User: The target is a DUF5753 domain-containing protein from Streptomycetaceae.

Target sequence: MPYISLEESASGVTDYSCTFLMGLLQTPEYAAAVMRASFPRETEDQIKERVELRMRRQAVLERDDPPLLWVIVHEAVLRTAVGGAAVMVGQIDHLMVLMQSPHVTLQVLPYKAGAAPSHLPFTLLALDGKPHAVYAETPTHGGQVDKTPSVVASAVNMFDRLRMAACSEEESLVLIRKIMEDHAK

Starting minibinder: GDDDDDSSSIEASKKLLDLYDSIVSSGSGSDDEILVILAFLFSGPPMTGYTIDDEKNIITIYN

Folding the sequences together gives this model.
């Protein structure tokens, strides 16, 4: 079988975010703020085009059988005032809506958990219900999708440790609401 | 960067999004194509291209 459709795969994505929210979860206003920081010499129209491309990617979540998302987000990501307080309130409200989906699991790694098992963000990609590859970005040269079995096994173990250190889904929702209130003050 | 880097990133992003749309509408794609698209969906920086090294089990994403 040299070819697999996305609809026929039991695909899944597990993500650890410690700097920004992953792009699939971003509101247009949050995405614009991130992109203005990354491309400070671009015009407003150029930033708007980048935001539109990012929002088009999110259509994958609106399919009848979307990929399963398991997202672990560090508390610092939610407390960083990307785009200012109003943008963050809207972004966090959007996360709470997404958490109602049976295809999305979101947990917060709280400050009190101490040192995270990873100091870098990374993503585990699953095809046919099995971990298949790790995606990670470099600071300067894009990123890599690494299919090496020992690398994948390491990432699986690291996500297990992250999940154990993170708040439960219910505790995460409580913390997320508190953080939204803190931005709104 | 210079104007080639910024222009190239936007154009590459549009091409990869077109590939994603094609695979989604056809319902087909190779494992490596699906992995590139998933990386595209989750990457922070825009992609300008990619290379596949089957011997090393690595797909390199450029921005």
């Amino acid at each position: 079988m040299p070819y697999i459709s996305l609809e026929e795969s039991a695909s899944g994505v597990t993500d650890y975010s410690c700097t920004f929210l992953m792009g699939l979860l971003q509101t247009p206003e949050y995405a614009a703020a991130v992109m203005r920081a990354s491309f400070p010499r671009e015009t407003e129209d150029q930033i708007k085009e980048r935001v539109e491309l990012r929002m088009r990617r999110q259509a994958v979540l609106e399919r009848d059988d979307p990929p399963l998302l398991w997202v672990i987000v560090h508390e610092a990501v939610l407390r960083t005032a990307v785009g200012g307080a109003a943008v963050m309130v809207g972004q966090i409200d959007h996360l709470m809506v997404l958490m109602q989906s049976p295809h999305v699991t979101l947990q917060v790694l709280p400050y009190k958990a101490g040192a995270a098992p990873s100091h870098l963000p990374f993503t585990l990609l699953a095809l046919d219900g099995k971990p298949h590859a790790v995606y990670a970005e470099t600071p300067t040269h894009g990123g890599q999708v690494d299919k090496t079995p020992s690398v994948v096994a390491s990432a699986v173990n690291m996500f297990d440790r992250l999940r154990m250190a993170a708040c439960s889904e219910e505790e995460s929702l409580v913390l997320i609401r508190k953080i939204m209130e803190d931005h709104a003050k | 960067g210079d104007d080639d880097d910024d222009s190239s990133s936007i154009e590459a992003s549009k091409k990869l999004l077109d590939l994603y749309d094609s695979i989604v509408s056809s319902g087909s794609g190779s494992d490596d194509e699906i992995l590139v698209i998933l990386a595209f969906l989750f990457s922070g920086p825009p992609m300008t291209g990619y290379t596949i090294d089957d011997e090393k089990n690595i797909i390199t994403i450029y921005n």

All structures and outcomes here are computed predictions, not measurements.

The first round is G29E/A39Q. Binder G29 has no stable contact, and A39 rests on target Y135. What happens?

Reply: Predicted affinity is essentially unchanged, so the start remains the reference. E29 hydrogen-bonds to target Y3 and Q39 reaches V145 as well as Y135, but losses elsewhere may offset this.

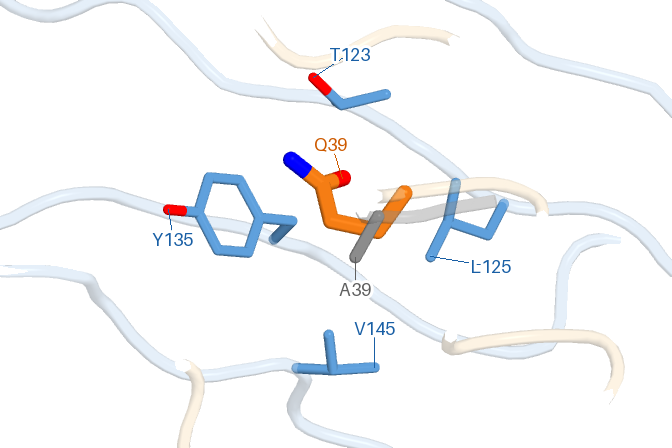
A39Q beside target Y135 and V145, with the old side chain gray, the new one orange and target residues blue. Dashes in these pictures mark polar contacts in a single prediction; the text goes by what most predictions agree on, which may be fewer bonds.

User: What about S43P? The serine's backbone hydrogen-bonds to target R57.

Reply: Predicted affinity increases, making this the reference. P43 only brushes target G23, R54 and E137, so contacts don't explain the gain. Proline may stiffen the loop in a useful shape.

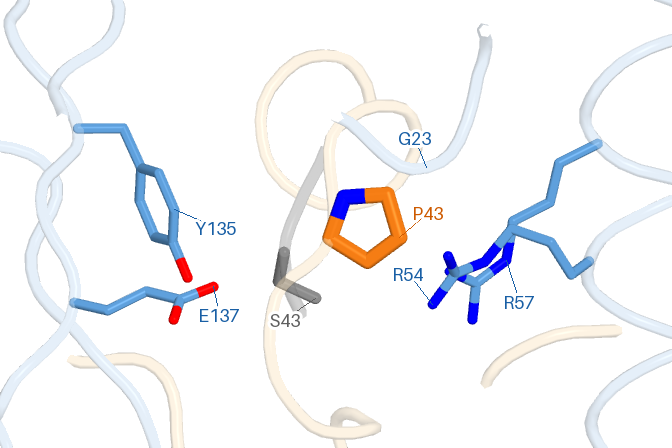
S43P among target G23, R54, R57 and E137.

User: And K14D/I59A? Binder K14 lies near the like-charged target R56, while I59 packs against target V145 and pairs with its backbone.

Reply: Predicted affinity decreases sharply, and the binder cannot be placed reliably. Alanine may leave the strand pairing without hydrophobic support, though K14D could be equally responsible.

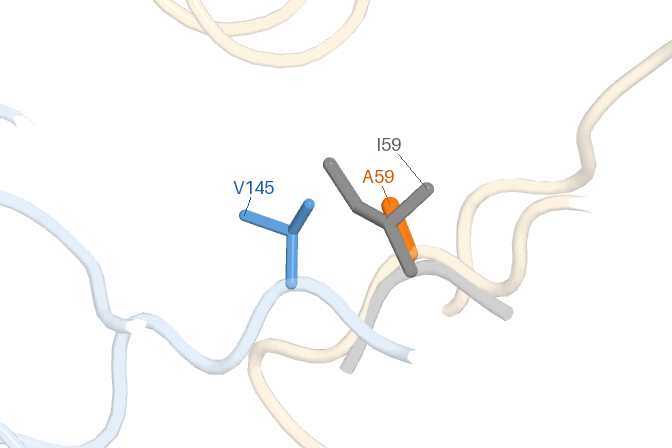
I59A beside target V145.

User: Next is D4N/I10V. Binder D4 makes no lasting contact, and I10 lies against target E49 and L53.

Reply: The reference stays, as predicted affinity hardly moves. N4 grazes target R50, and the shorter V10 loosens its hold on E49 and L53, suggesting that this packing has some leeway.

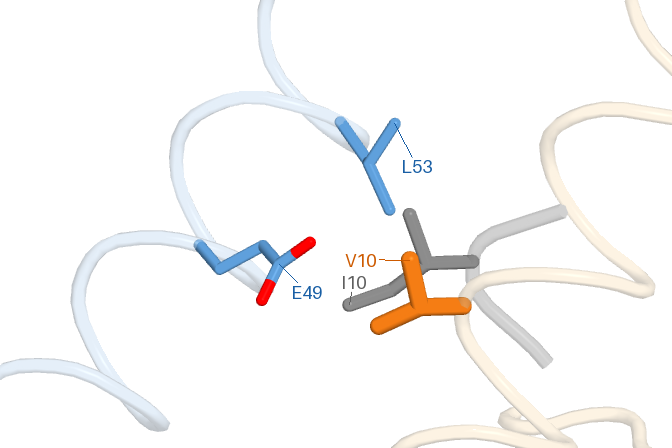
I10V near target E49 and L53.

User: How does L38I/P43V fare? Binder L38 packs against target S11, V13 and L125, and P43 skims G23, R54 and E137.

Reply: Predicted affinity decreases, so neither edit is kept. I38 retains only target L125, while V43 meets T123 and Y135. Branching near the backbone may fit poorly at 38, or the loop may miss its proline.

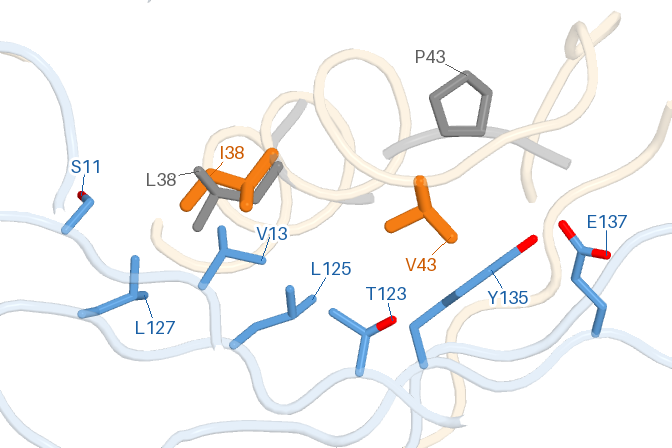
L38I/P43V with target S11, V13, T123, L125 and Y135.

User: What of L41N/F42Y? Binder L41 covers target R57 and V60, and F42 nestles among V13, M22, L24 and L69.

Reply: The pair lowers predicted affinity and is dropped. The binder shifts, leaving N41 just grazing target G23 and R54, and Y42 against P121. Both edits add polar groups, which probably suit this greasy patch poorly.

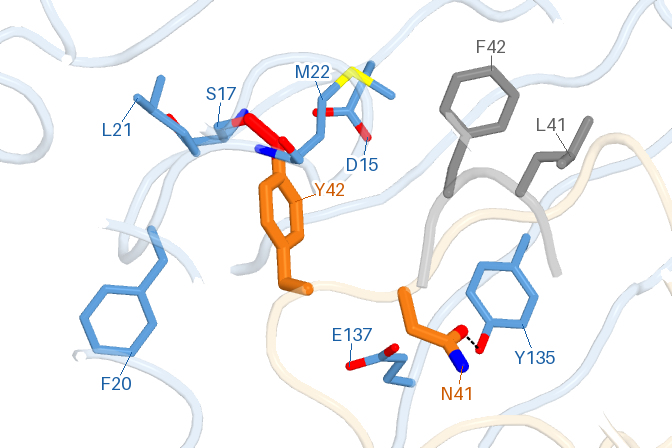
L41N/F42Y near target F20, L21 and M22, with the old binder laid onto the new pose.

User: And G44H? The glycine lightly touches target R54, Y135 and E137.

Reply: Predicted affinity decreases, and glycine stays. H44 packs against target F20 and its backbone hydrogen-bonds to E137, so lost contacts are not the explanation. The loop may need backbone angles that glycine adopts more easily.

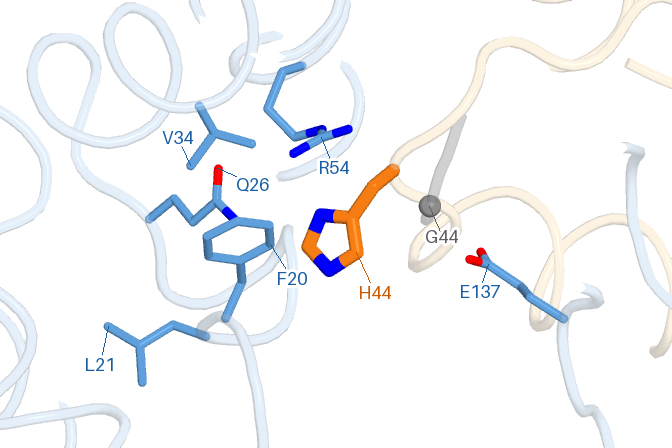
G44H near target F20, R54 and E137.

User: Now F42V/P46F. Binder F42 sits among target V13, M22, L24 and L69, while P46 just reaches R50.

Reply: The reference holds, because predicted affinity decreases. V42 moves to target T123 and Y135, and F46 meets F39. Valine is probably too small for the phenylalanine's pocket, although the two edits aren't separated.

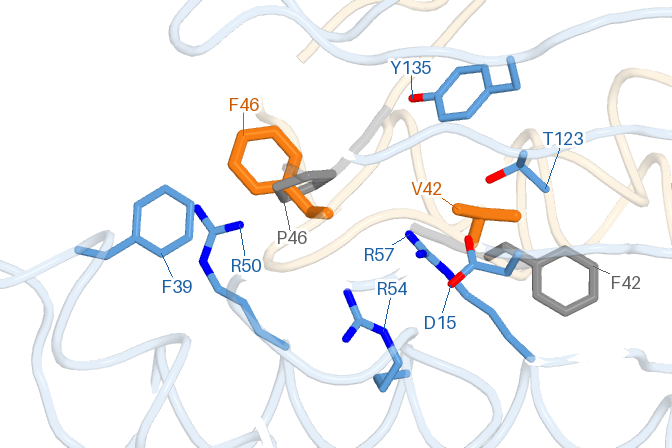
F42V/P46F with target F39, R50, T123 and Y135.

User: What does D6S do alone? The aspartate has no consistent partner in the reference.

Reply: Predicted affinity stays level, and the edit is not adopted. S6 makes only glancing contact with target Q46 and E49, apparently too little to matter.

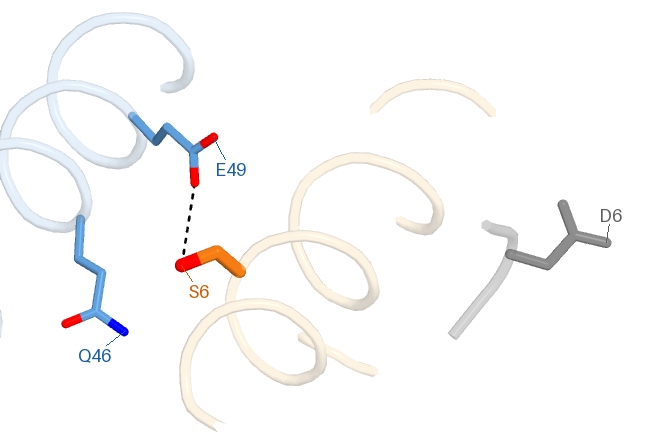
D6S near target Q46 and E49, with the old binder laid onto the new pose.

User: How about D31E/A39V? Binder D31 leans on target L127, and A39 on Y135.

Reply: Predicted affinity increases, and both edits enter the reference. The longer E31 adds target I4, while V39 keeps Y135. Binder G29 also pairs with the backbone of target I4, and binder I23 and I34 pack against target L6 and I4, respectively. Engaging the target's N-terminal stretch plausibly helps, but neither edit can be credited alone.

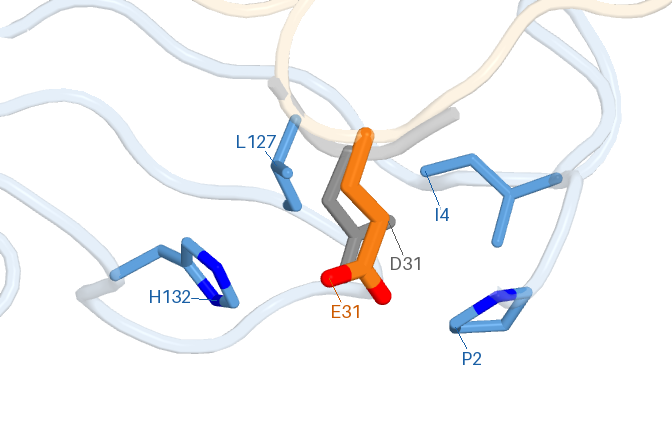
D31E with target P2, I4, L127 and H132.

User: Next comes D6S/S13E/P46V. Binder D6 now sits near the like-charged target E42, S13 hydrogen-bonds to R57, and P46 has no regular contact.

Reply: Together they increase predicted affinity and become the reference. S6 hydrogen-bonds to target E42, E13 forms a salt bridge with R57 and packs on L53, and V46 meets F39. Better charge matching is a likely contributor. D6S alone was neutral earlier, so it may matter only in this setting, if at all.

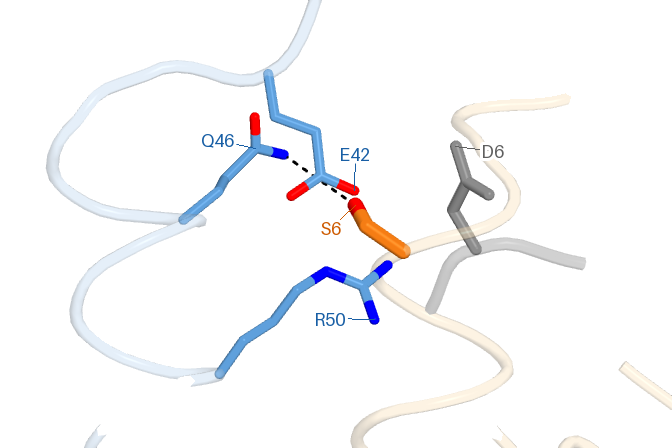
D6S with target E42, Q46 and R50.

User: What about I59L? The isoleucine packs on target V145 and pairs with its backbone.

Reply: Predicted affinity decreases, so isoleucine stays. L59 keeps both interactions, leaving the cause unclear, though binder S6 loses its hydrogen bond to target E42. Isoleucine's stronger preference for strands may matter.

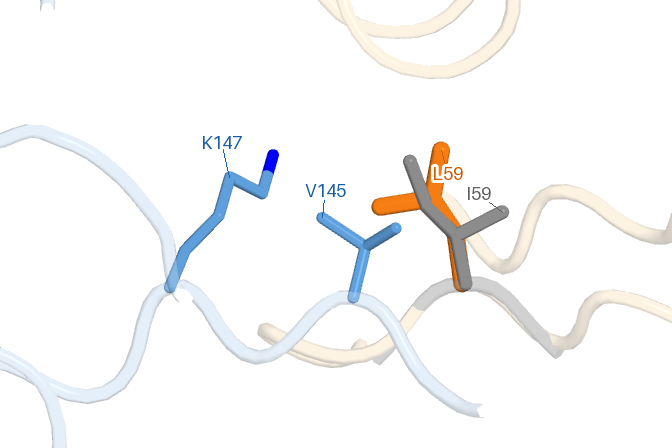
I59L beside target V145 and K147.

User: And G27V/L41Y? Binder G27 brushes target I4 and S5, and L41 lies against R57, V60 and L61.

Reply: There is a large decrease in predicted affinity, with no trustworthy placement of the binder, and both edits are discarded. Tyrosine may crowd the leucine's site, or valine may strain the glycine loop.

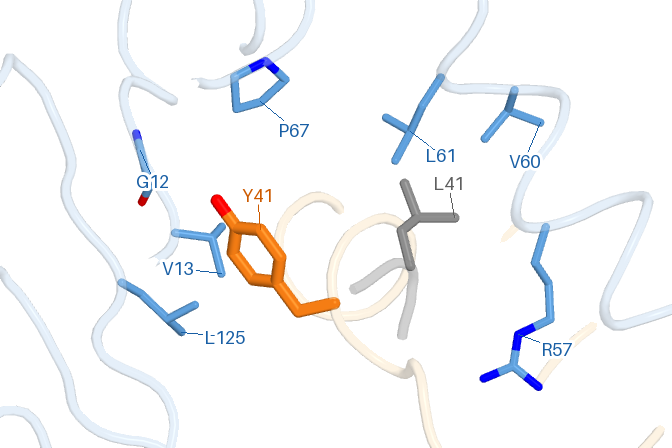
L41Y near target R57, V60 and L61, with the variant laid onto the earlier design's pose.

User: What happens with E13D/Y20F? Binder E13 touches target L53 and forms a salt bridge with R57. Y20 packs on target L6 and V60, hydrogen-bonding to the latter's backbone.

Reply: Predicted affinity increases, giving a new reference. D13 keeps both partners, while F20 has no persistent contact. Elsewhere, binder D18 gains a salt bridge with target R56, and binder I10 and K14 pack against target Q46 and E49. The first helix may seat better, though which edit does this is unresolved.

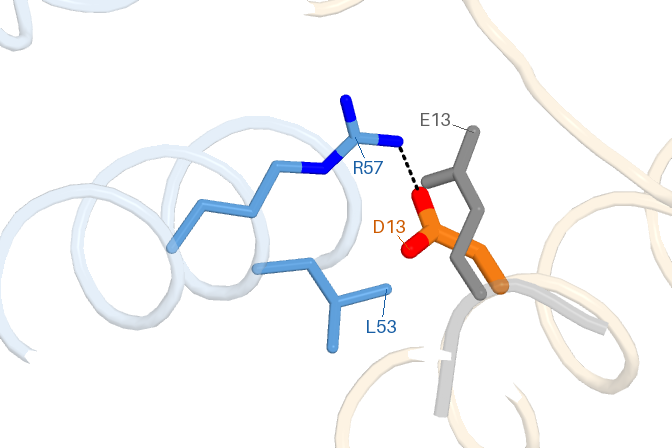
E13D with target L53 and R57.

User: Then G27A/P45K? Binder G27 skims target I4 and S5, and the backbone of P45 hydrogen-bonds to R57.

Reply: Predicted affinity decreases steeply, so the reference stands. A27 has no stable contact, and K45 merely grazes target E137, without the bond to R57. Losing proline may loosen the loop, but replacing G27 could also be costly.

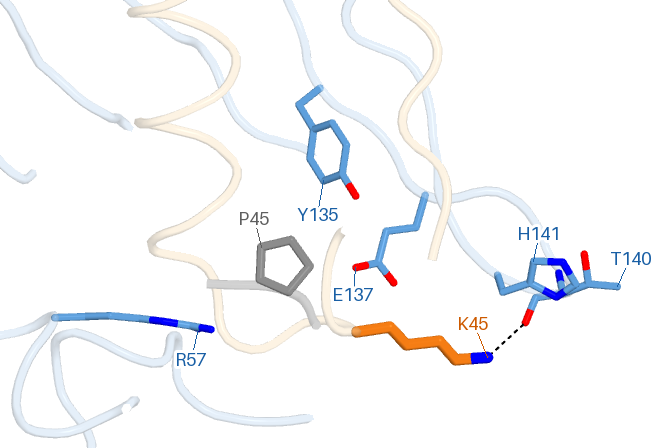
P45K near target R57, E137 and H141.

User: How does L17F/D32S do? Binder L17 packs on target R56 and R57, and D32 forms a salt bridge with K147.

Reply: A large decrease in predicted affinity rules the pair out. F17 adds target V60, but S32 scarcely reaches K147, and binder D18 loses its bridge to target R56. The lost charge pairs, or the ring's bulk nudging the helix, could be responsible.

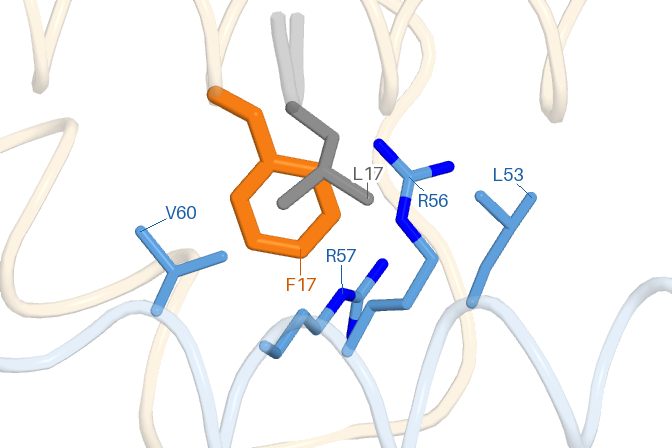
L17F among target L53, R56, R57 and V60.

User: And K14L? The lysine packs against target E49 and L53 and forms a salt bridge with E49.

Reply: Predicted affinity decreases greatly, and lysine is retained. L14 keeps only target L53. This lone edit suggests that the charge pairing with E49 matters, which would also fit the earlier result with K14D/I59A.

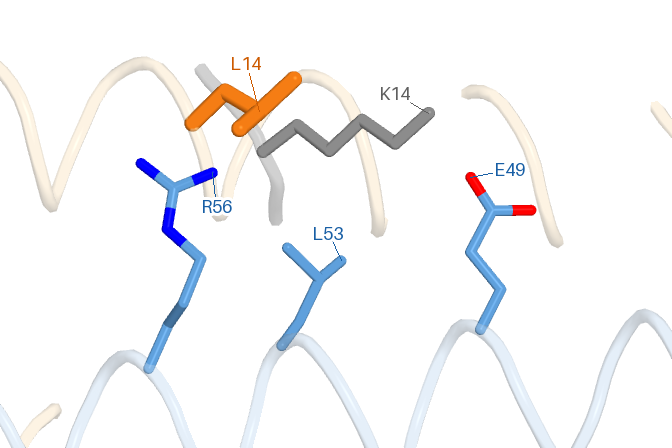
K14L with target E49, L53 and R56.

User: What about D2N/L38E? Binder D2 forms a salt bridge with target R41, and L38 packs among L6, V13 and L125.

Reply: Predicted affinity decreases drastically, no dependable pose emerges, and the reference is unchanged. Putting a carboxylate into a hydrophobic patch is probably costly, though D2N also removes a charge that paired with the target.

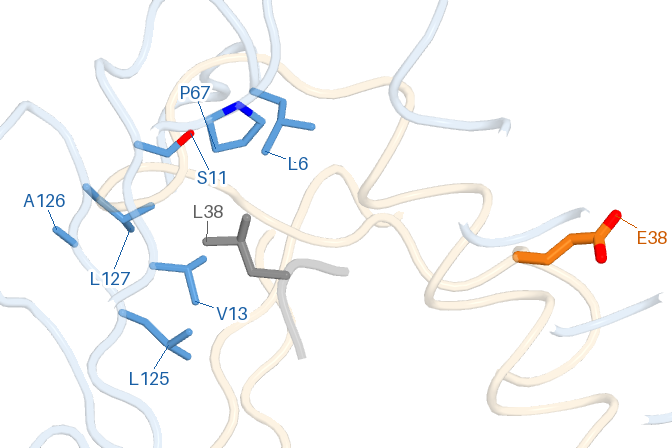
L38E near target L6, V13 and L125, with the variant laid onto the earlier design's pose.

User: Which design is best overall, and what does this target want?

Reply: The best carries D6S/S13D/Y20F/D31E/A39V/S43P/P46V relative to the start. Its predicted affinity is far higher, and its interface is modelled with confidence.

Its sequence is: GDDDDSSSSIEADKKLLDLFDSIVSSGSGSEDEILVILVFLFPGPVMTGYTIDDEKNIITIYN

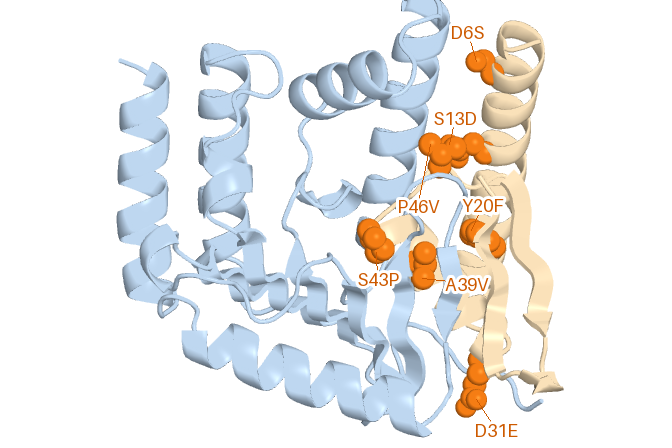
The whole final complex, with the target pale blue, the binder pale orange and side chains that differ from the start as orange spheres.

The predictions favor a hydrophobic center on the binder's second helix: L35 and L38 against target L125, L41 against V60 and L61, and F42 among V13, M22, L24 and L69. The following loop does best with P43, G44 and P45, whose backbone bonds to target G23, R54 and R57. Binder N57, I59 and I61 pair with the target backbone from G143 to K147, with isoleucine preferred over leucine at 59.

Around that center, the predictions favor complementary charges: binder K14 with target E49, and binder D2, D13, D18, D21 and D32 with target R41, R57, R56, R63 and K147, respectively. Only K14 has a single-edit test behind it. Binder G29, E31 and I34 add a hold on target I4.

They disfavor removing the charge at binder position 14 and replacing G44 with histidine. Less certainly, since these edits came in pairs, they argue against polar or reshaped side chains at 38, 41 and 42, added bulk at 17, and replacing G27, D32 or the loop prolines at 43 and 45.